The target was a DUF86 domain-containing protein.

Target sequence: MPRSDSERLEDALAAAQAAVSFAGALTLDELRADHLTLAALKYELLVLGEAVGGLSDSVRQSAPDLPWSQLRGLRNVVTHEYFRVSPSILHQVVTVDLPALIPRLDVLLDERQRYA

Starting binder sequence: SAIKAYLNSPEGDAKIEDVKDKMYAIIRILEAHPDADNSELIPRLFALAHTLRTLLTARKKANQ

Backbone model:
């Protein structure tokens, strides 16, 4: 059963929030040394990428300034280059990119639920 | 609830540590064989990561 845009936005939001919860307060050196947290973070990025990859054009067109191609590409990166993703890139994602993304996903989800 | 009592018990703590230990075991294998075909181990690691997220989320919710 295909998931709706609203369900996929919920999945993306939950994954982004989980990633920030796990790792958002760590320094780069702490993250580099924490192999378990790195594995959990990569899993959440897979979930985020899969959820975004399933979103309709309607959702993406409503927020065209978001990096949809890069977000969708996370699935490929974590499945094909799982252990070669740089901890410094992951740290930037979890401390800067995801915190900026979360409120945008909240707005999109609210809009889909209000007008659905 | 029975679930809340379990998640805050020594048995629940042991389950969470068992999941972490299994994840570490897979991570050690992957690190020892960086050039090997790891296509079977990555899904197992992801399944454990999902279980860990579920247990930790449930415990956090139970303690609110």
């Amino acid at each position: 059963m295909p998931r709706s845009d609203s369900e996929r936005l919920e999945d993306a939001l939950a994954a982004a929030q989980a990633a920030v919860s796990f790792a958002g307060a760590l320094t780069l050196d702490e993250l580099r040394a924490d192999h378990l947290t790195l594995a959990a973070l990569k899993y959440e990025l897979l979930v985020l990428g899969e959820a975004v990859g399933g979103l309709s054009d309607s959702v993406r067109q409503s927020a065209p300034d978001l990096p949809w191609s890069q977000l969708r590409g996370l699935r490929n990166v974590v499945t094909h280059e799982y252990f070669r993703v740089s901890p410094s890139i992951l740290h930037q994602v979890v401390t800067v990119d995801l915190p900026a993304l979360i409120p945008r996903l909240d707005v999109l989800l609210d809009e889909r639920q209000r007008y659905a | 609830s029975a679930i809340k009592a379990y998640l805050n018990s020594p048995e629940g703590d042991a389950k969470i540590e068992d999941v972490k230990d299994k994840m570490y075991a897979i991570i050690r294998i992957l690190e020892a064989h960086p050039d090997a075909d790891n296509s079977e181990l990555i899904p197992r690691l992801f399944a454990l990561a999902h279980t860990l997220r579920t247990l930790l989320t449930a415990r956090k919710k139970a303690n609110q």

All structures and binding effects described here, however plausible, were computed rather than measured.

The first variant carried E31M in helix 2 of the binder, where the glutamate had formed a hydrogen bond with target H35. The mutation was predicted to be beneficial, and the variant became the incumbent, the best design so far. Methionine gave up the hydrogen bond and packed against H35 instead, suggesting that a flexible nonpolar side chain suited this histidine ring better than a carboxylate, which is costly to strip of water.

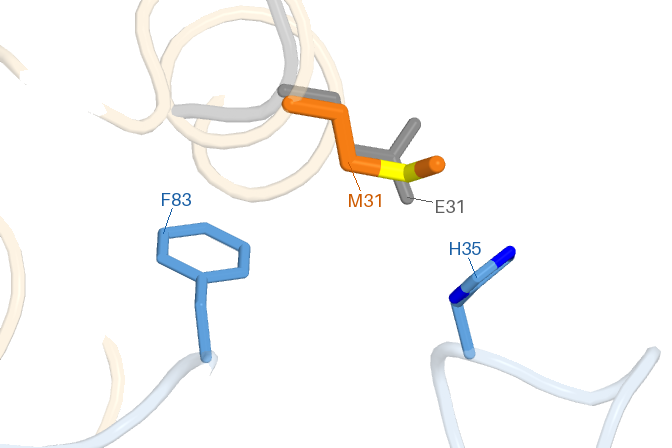
E31M beside target H35 and F83, with the old side chain in gray, the new one in orange and target residues in blue. Only one of the repeated predictions is pictured each time, with dashes for its possible hydrogen bonds; the text follows the consensus of the predictions, so the two can differ.

In helix 3, A49G removed the methyl group that had rested against target Y43. The calculation strongly disfavored this variant, and no reliable bound arrangement emerged. Glycine probably both emptied a closely fitted space and made the helix less stable.

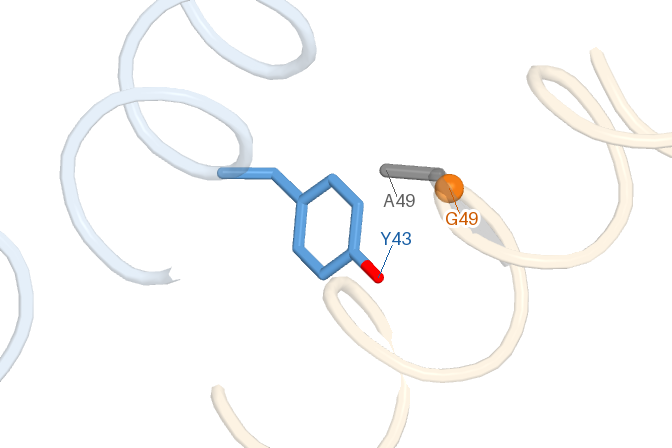
A49G near target Y43, with the variant superimposed on the earlier design's pose.

A25P, M31E and A36G were then introduced together. Binder M31 had packed against target H35, whereas A25 in helix 2 and A36 in the following loop had no persistent target contact. The variant was predicted to bind more weakly than the incumbent. The restored glutamate both hydrogen-bonded to and packed against H35, while binder I27 gained contacts with target L36 and A39, and binder P34 with target F83. These gains did not explain the result. A proline within a helix, a looser loop and the reversal of E31M could each have contributed.

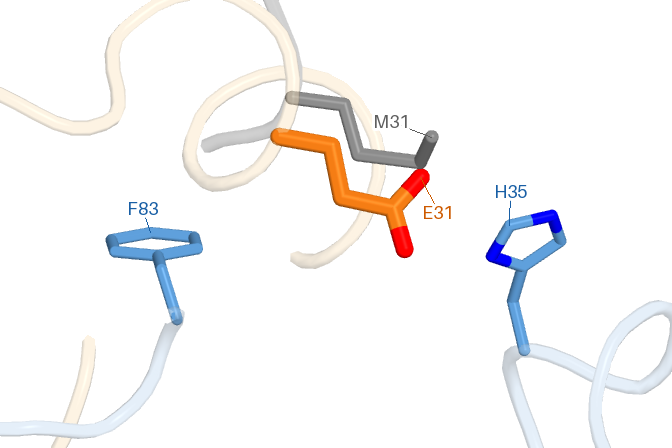
M31E alongside target H35 and F83.

The loop mutation P34F replaced a proline that only grazed target F83. It was expected to reduce affinity sharply, and the binder could no longer be placed with confidence. Although two phenyl rings can pack well together, the loop may have needed the backbone constraint of proline or lacked room for a ring of this size.

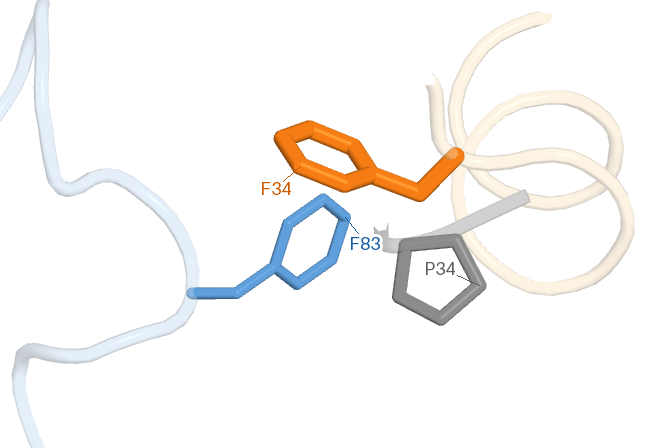
P34F and target F83, with the variant overlaid on the earlier design's pose.

The next variant combined Y24F, I27V and F46Y. Binder Y24 had lain against target L36, binder I27 against target H35, and binder F46 among target K42, Y43, L46 and Y82. The combination was predicted to be highly deleterious and yielded no dependable model of the complex. An added hydroxyl may have fitted poorly in the enclosed site at position 46, but its effect could not be separated from the trimming of the other side chains.

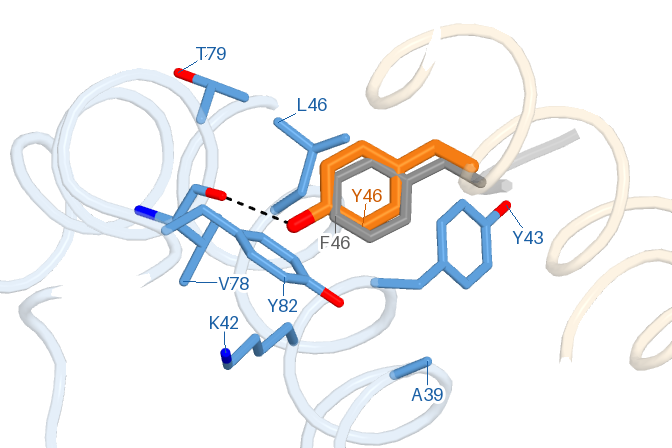
F46Y among target A39, K42, Y43, L46, V78, T79 and Y82.

I42L, F46L and H50F all fell in helix 3. Binder I42 had contacted target Y82, F46 had occupied the site lined by target K42, Y43, L46 and Y82, and H50 had both packed against and hydrogen-bonded to target Y43. Much weaker binding was predicted, with the binder's position left uncertain. Plausible causes included the loss of the aromatic ring at 46, the loss of hydrogen bonding at 50 and the altered branching at 42.

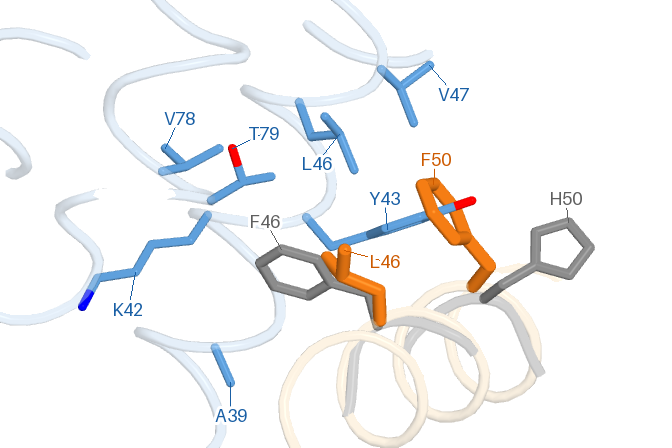
F46L and H50F, superimposed on the earlier design's pose, with target residues including K42, Y43, L46 and V47.

K60E reversed a charge near the end of helix 3, at a lysine with no sustained target contact. The mutation was heavily disfavored by the calculation, which found no convincing binding mode. Direct contacts offered no explanation. A negative charge near the C-terminus of a helix opposes its dipole, however, so the cost may have arisen within the binder.

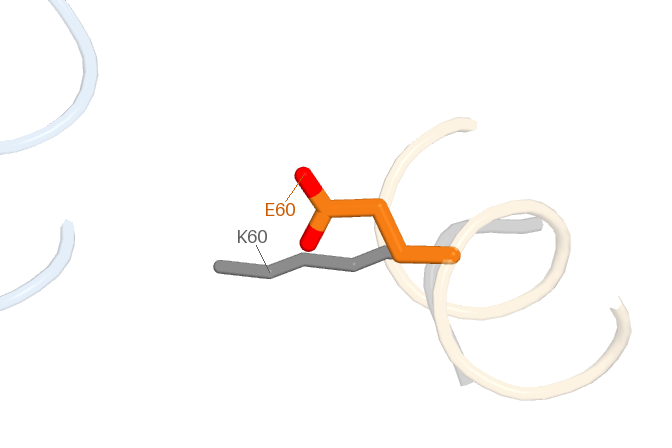
K60E, with no target residue near enough to be drawn.

In helix 2, L30I exchanged a leucine that packed against target F83 for its β-branched isomer. The change was predicted to be neutral, and the incumbent was retained. Isoleucine kept the contact with F83, which apparently accepted either aliphatic shape at this size.

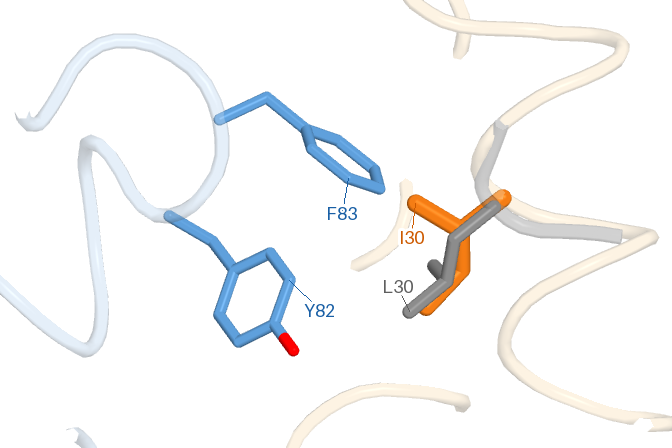
L30I next to target Y82 and F83.

P34Y placed a tyrosine at the loop proline that lay at the fringe of target F83. The variant was predicted to bind far more weakly, and its orientation on the target was unresolved. Because phenylalanine had behaved alike, the likely cause was aromatic bulk or the loss of proline rather than the hydroxyl group.

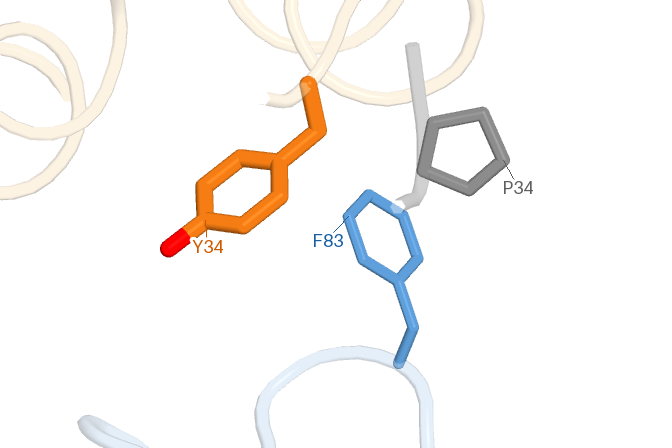
P34Y near target F83, shown in the earlier design's pose.

With L30W, the binder leucine adjoining target F83 became a tryptophan. A large loss of affinity was expected, and no trustworthy complex was obtained. Given that isoleucine had been tolerated, the indole ring probably exceeded the space available.

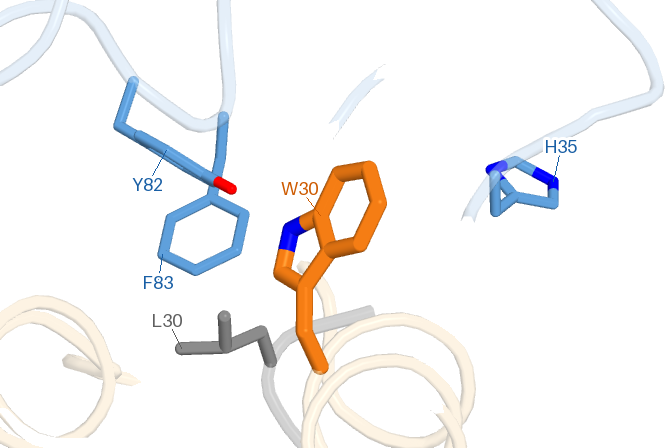
L30W with target H35, Y82 and F83.

H50V and R53E altered neighboring turns of helix 3. Binder H50 had provided packing and a hydrogen bond to target Y43, and binder R53 had lain against target E44 in a salt bridge. The pair was predicted to be severely deleterious, leaving no well-defined interface. Valine cannot supply the hydrogen bond, and glutamate would presumably repel E44, although neither mutation was examined alone.

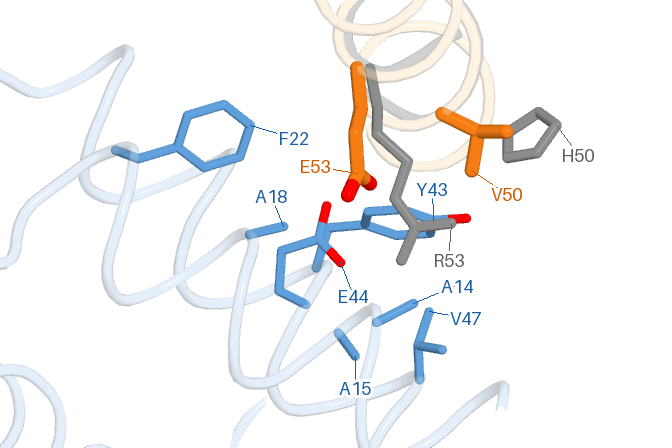
R53E and H50V, overlaid on the earlier design's pose, with target residues including A18, F22, Y43, E44 and V47.

Y24F was next made alone, removing the hydroxyl from the tyrosine that packed against target L36. The calculation disfavored it by a wide margin and could not settle on a bound position. This mutation might therefore have sufficed to impair the earlier variant that contained it. No hydrogen bond to the target had been evident for the hydroxyl, so its value may have lain simply in its polarity.

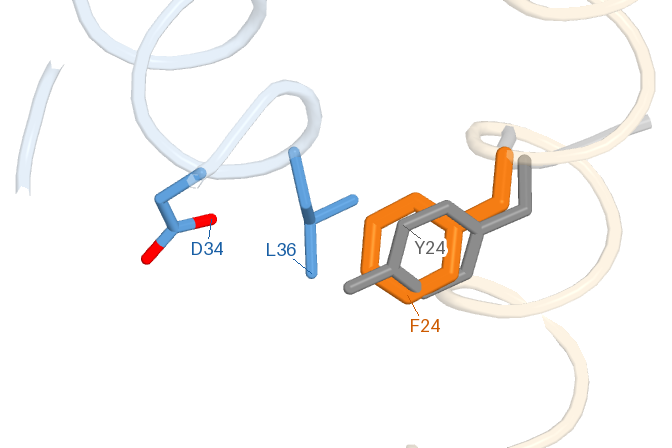
Y24F beside target D34 and L36, superimposed on the earlier design's pose.

Y24R replaced the same tyrosine, and its ring contact with target L36, with a long, positively charged side chain. It was expected to enhance affinity and joined E31M in the incumbent. Arginine only brushed L36, so packing did not account for the gain. Attraction to nearby target D34 was possible, though no salt bridge was identified. A preference for a polar tip would fit the order of arginine, tyrosine and phenylalanine at this position.

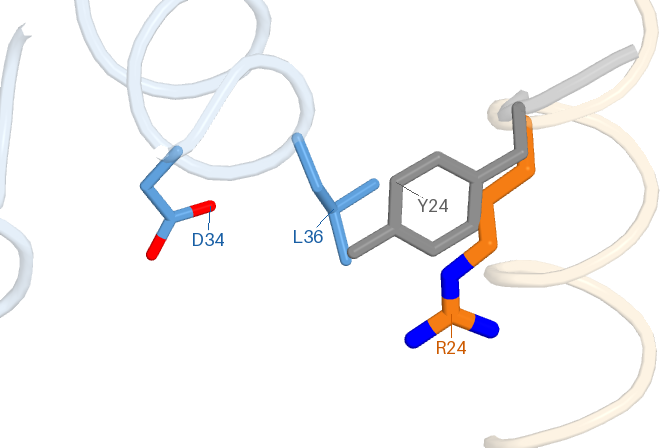
Y24R beside target D34 and L36.

A49G was then repeated in the new incumbent, again deleting the methyl group that met target Y43. Predicted binding was much weaker. This time the complex could be modelled, and glycine was scarcely in contact with Y43, supporting the inference that the methyl group supplied useful packing.

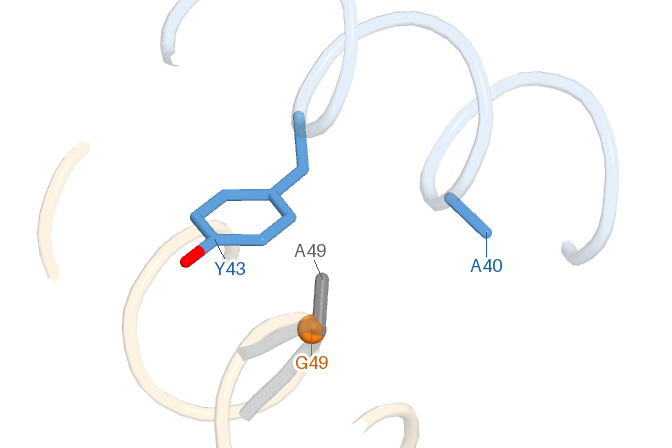
A49G with target A40 and Y43.

Early in helix 2, A14K lengthened a side chain that had no regular contact with the target. The calculation was essentially indifferent to the mutation, which was not carried forward. Lysine likewise stayed clear of the target and probably faced solvent.

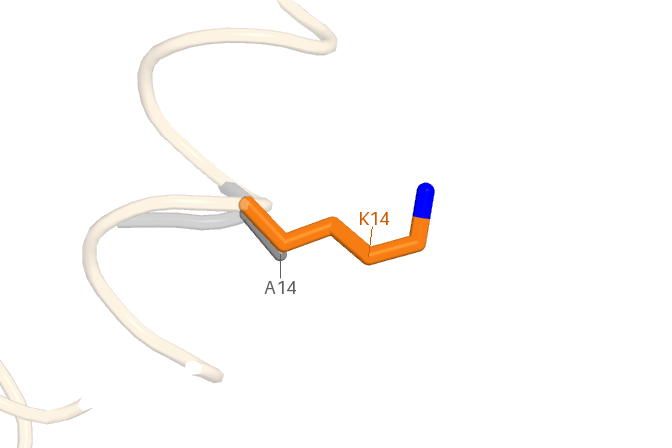
A14K, with no target residue close enough to be shown.

P43A and L45V were introduced together in helix 3. Binder P43 had made no lasting target contact, whereas L45 had packed against target A39 and Y82. This variant was predicted to bind more tightly and became the incumbent. A43 remained away from the interface and V45 retained only a marginal contact with A39, but binder I27 now reached target A39, binder P34 packed against target F83, and binder R53 against target A18. Removing the proline may have regularized the helix, or the smaller valine may have let the surfaces settle closer; neither could be credited separately.

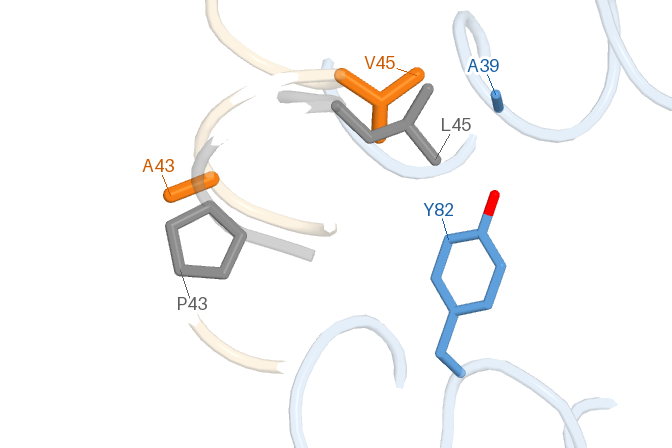
L45V and P43A with target A39 and Y82.

A2P and I3L in helix 1 were combined with G12Y in helix 2, all at positions without consistent target contacts. The calculation favored the set, and all three mutations entered the incumbent. None of the new residues engaged the target steadily. Elsewhere, binder L52 and L56 came to pack against target F22, while binder R53 lost its contact with that ring. An indirect adjustment of the helices may have given F22 more suitable, nonpolar partners, but the mutation responsible was not isolated.

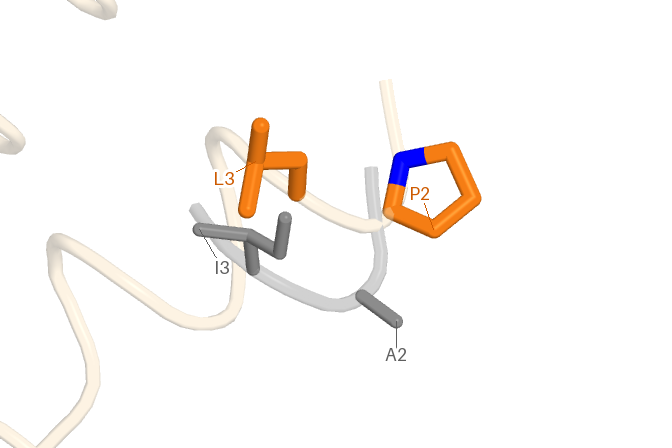
A2P and I3L, with no target residue near enough to appear.

A49F put an aromatic ring in place of the binder methyl group that rested on target Y43. The mutation was predicted to be strongly deleterious, and the binder had no reliable placement. Steric crowding was the likely cause. Together with the glycine variants, this implied a space suited to a side chain about the size of alanine.

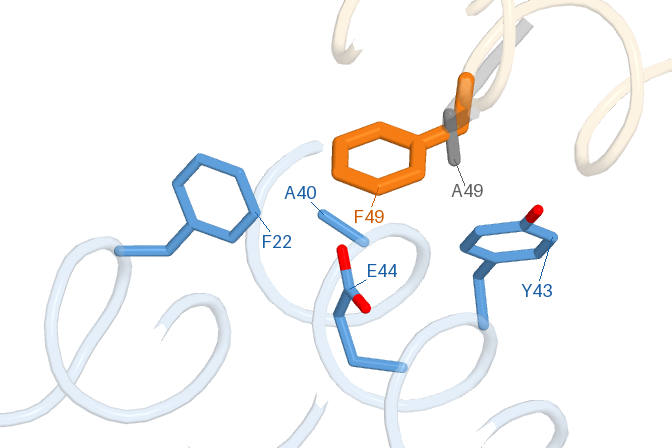
A49F among target F22, A40, Y43 and E44.

Another variant combined R24Y, I27A and F46S. Binder R24 had skimmed target L36, binder I27 had packed against target H35, L36 and A39, and binder F46 against target K42, Y43, L46 and Y82. These mutations were expected to reduce affinity greatly, and no credible bound structure resulted. Truncating two central hydrophobic side chains probably removed much of the buried surface, while R24Y undid an earlier gain, but their individual shares were unknown.

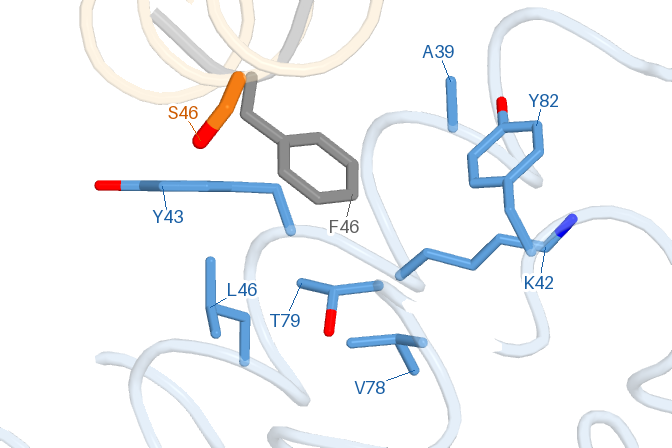
F46S, overlaid on the earlier design's pose, with target residues including K42, Y43, L46 and Y82.

The best design overall carried A2P, I3L, G12Y, Y24R, E31M, P43A and L45V. It was predicted to bind far more tightly than the starting binder, and its interface was modelled with confidence.

Final binder sequence: SPLKAYLNSPEYDAKIEDVKDKMRAIIRILMAHPDADNSELIARVFALAHTLRTLLTARKKANQ

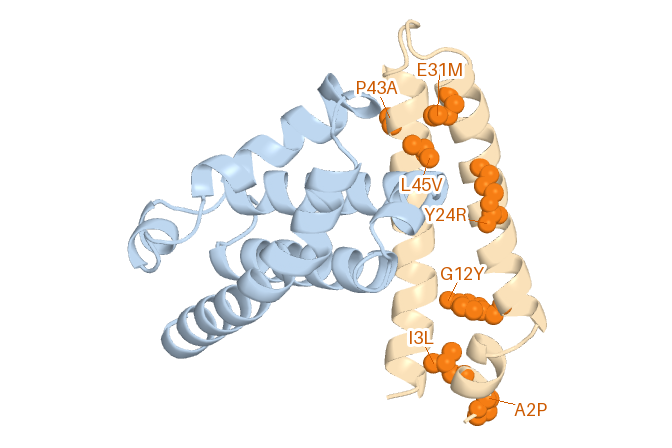
The whole final complex, with the target in pale blue, the binder in pale orange and side chains that differ from the start as orange spheres.

Against this helical target surface, the predictions favored a closely fitted, largely nonpolar face formed by binder helices 2 and 3. On helix 2, K20, M23 and I27 covered target L36, with I27 also reaching target H35 and A39. Methionine was preferred to glutamate at binder position 31, against H35, and position 24 did best with a polar-tipped side chain, particularly arginine. In the loop, proline suited position 34 beside target F83. On helix 3, the favored designs kept F46 among target K42, Y43, L46 and Y82, an aliphatic I42 against target Y82, and a small A49 against target Y43, and the best added packing of L52 and L56 on target F22. They also retained the hydrogen bond from binder H50 to target Y43 and the salt bridge from binder R53 to target E44. Binder positions 27, 42, 46, 50 and 53 were changed only in combination, so their individual requirements remained less certain.

The predictions disfavored large aromatic residues at binder positions 30, 34 and 49, glycine at 49, phenylalanine at 24 and glutamate at 60, as well as every combination that replaced F46 or H50. They favored preserving the center of the interface while adjusting its margins and the helices that support it.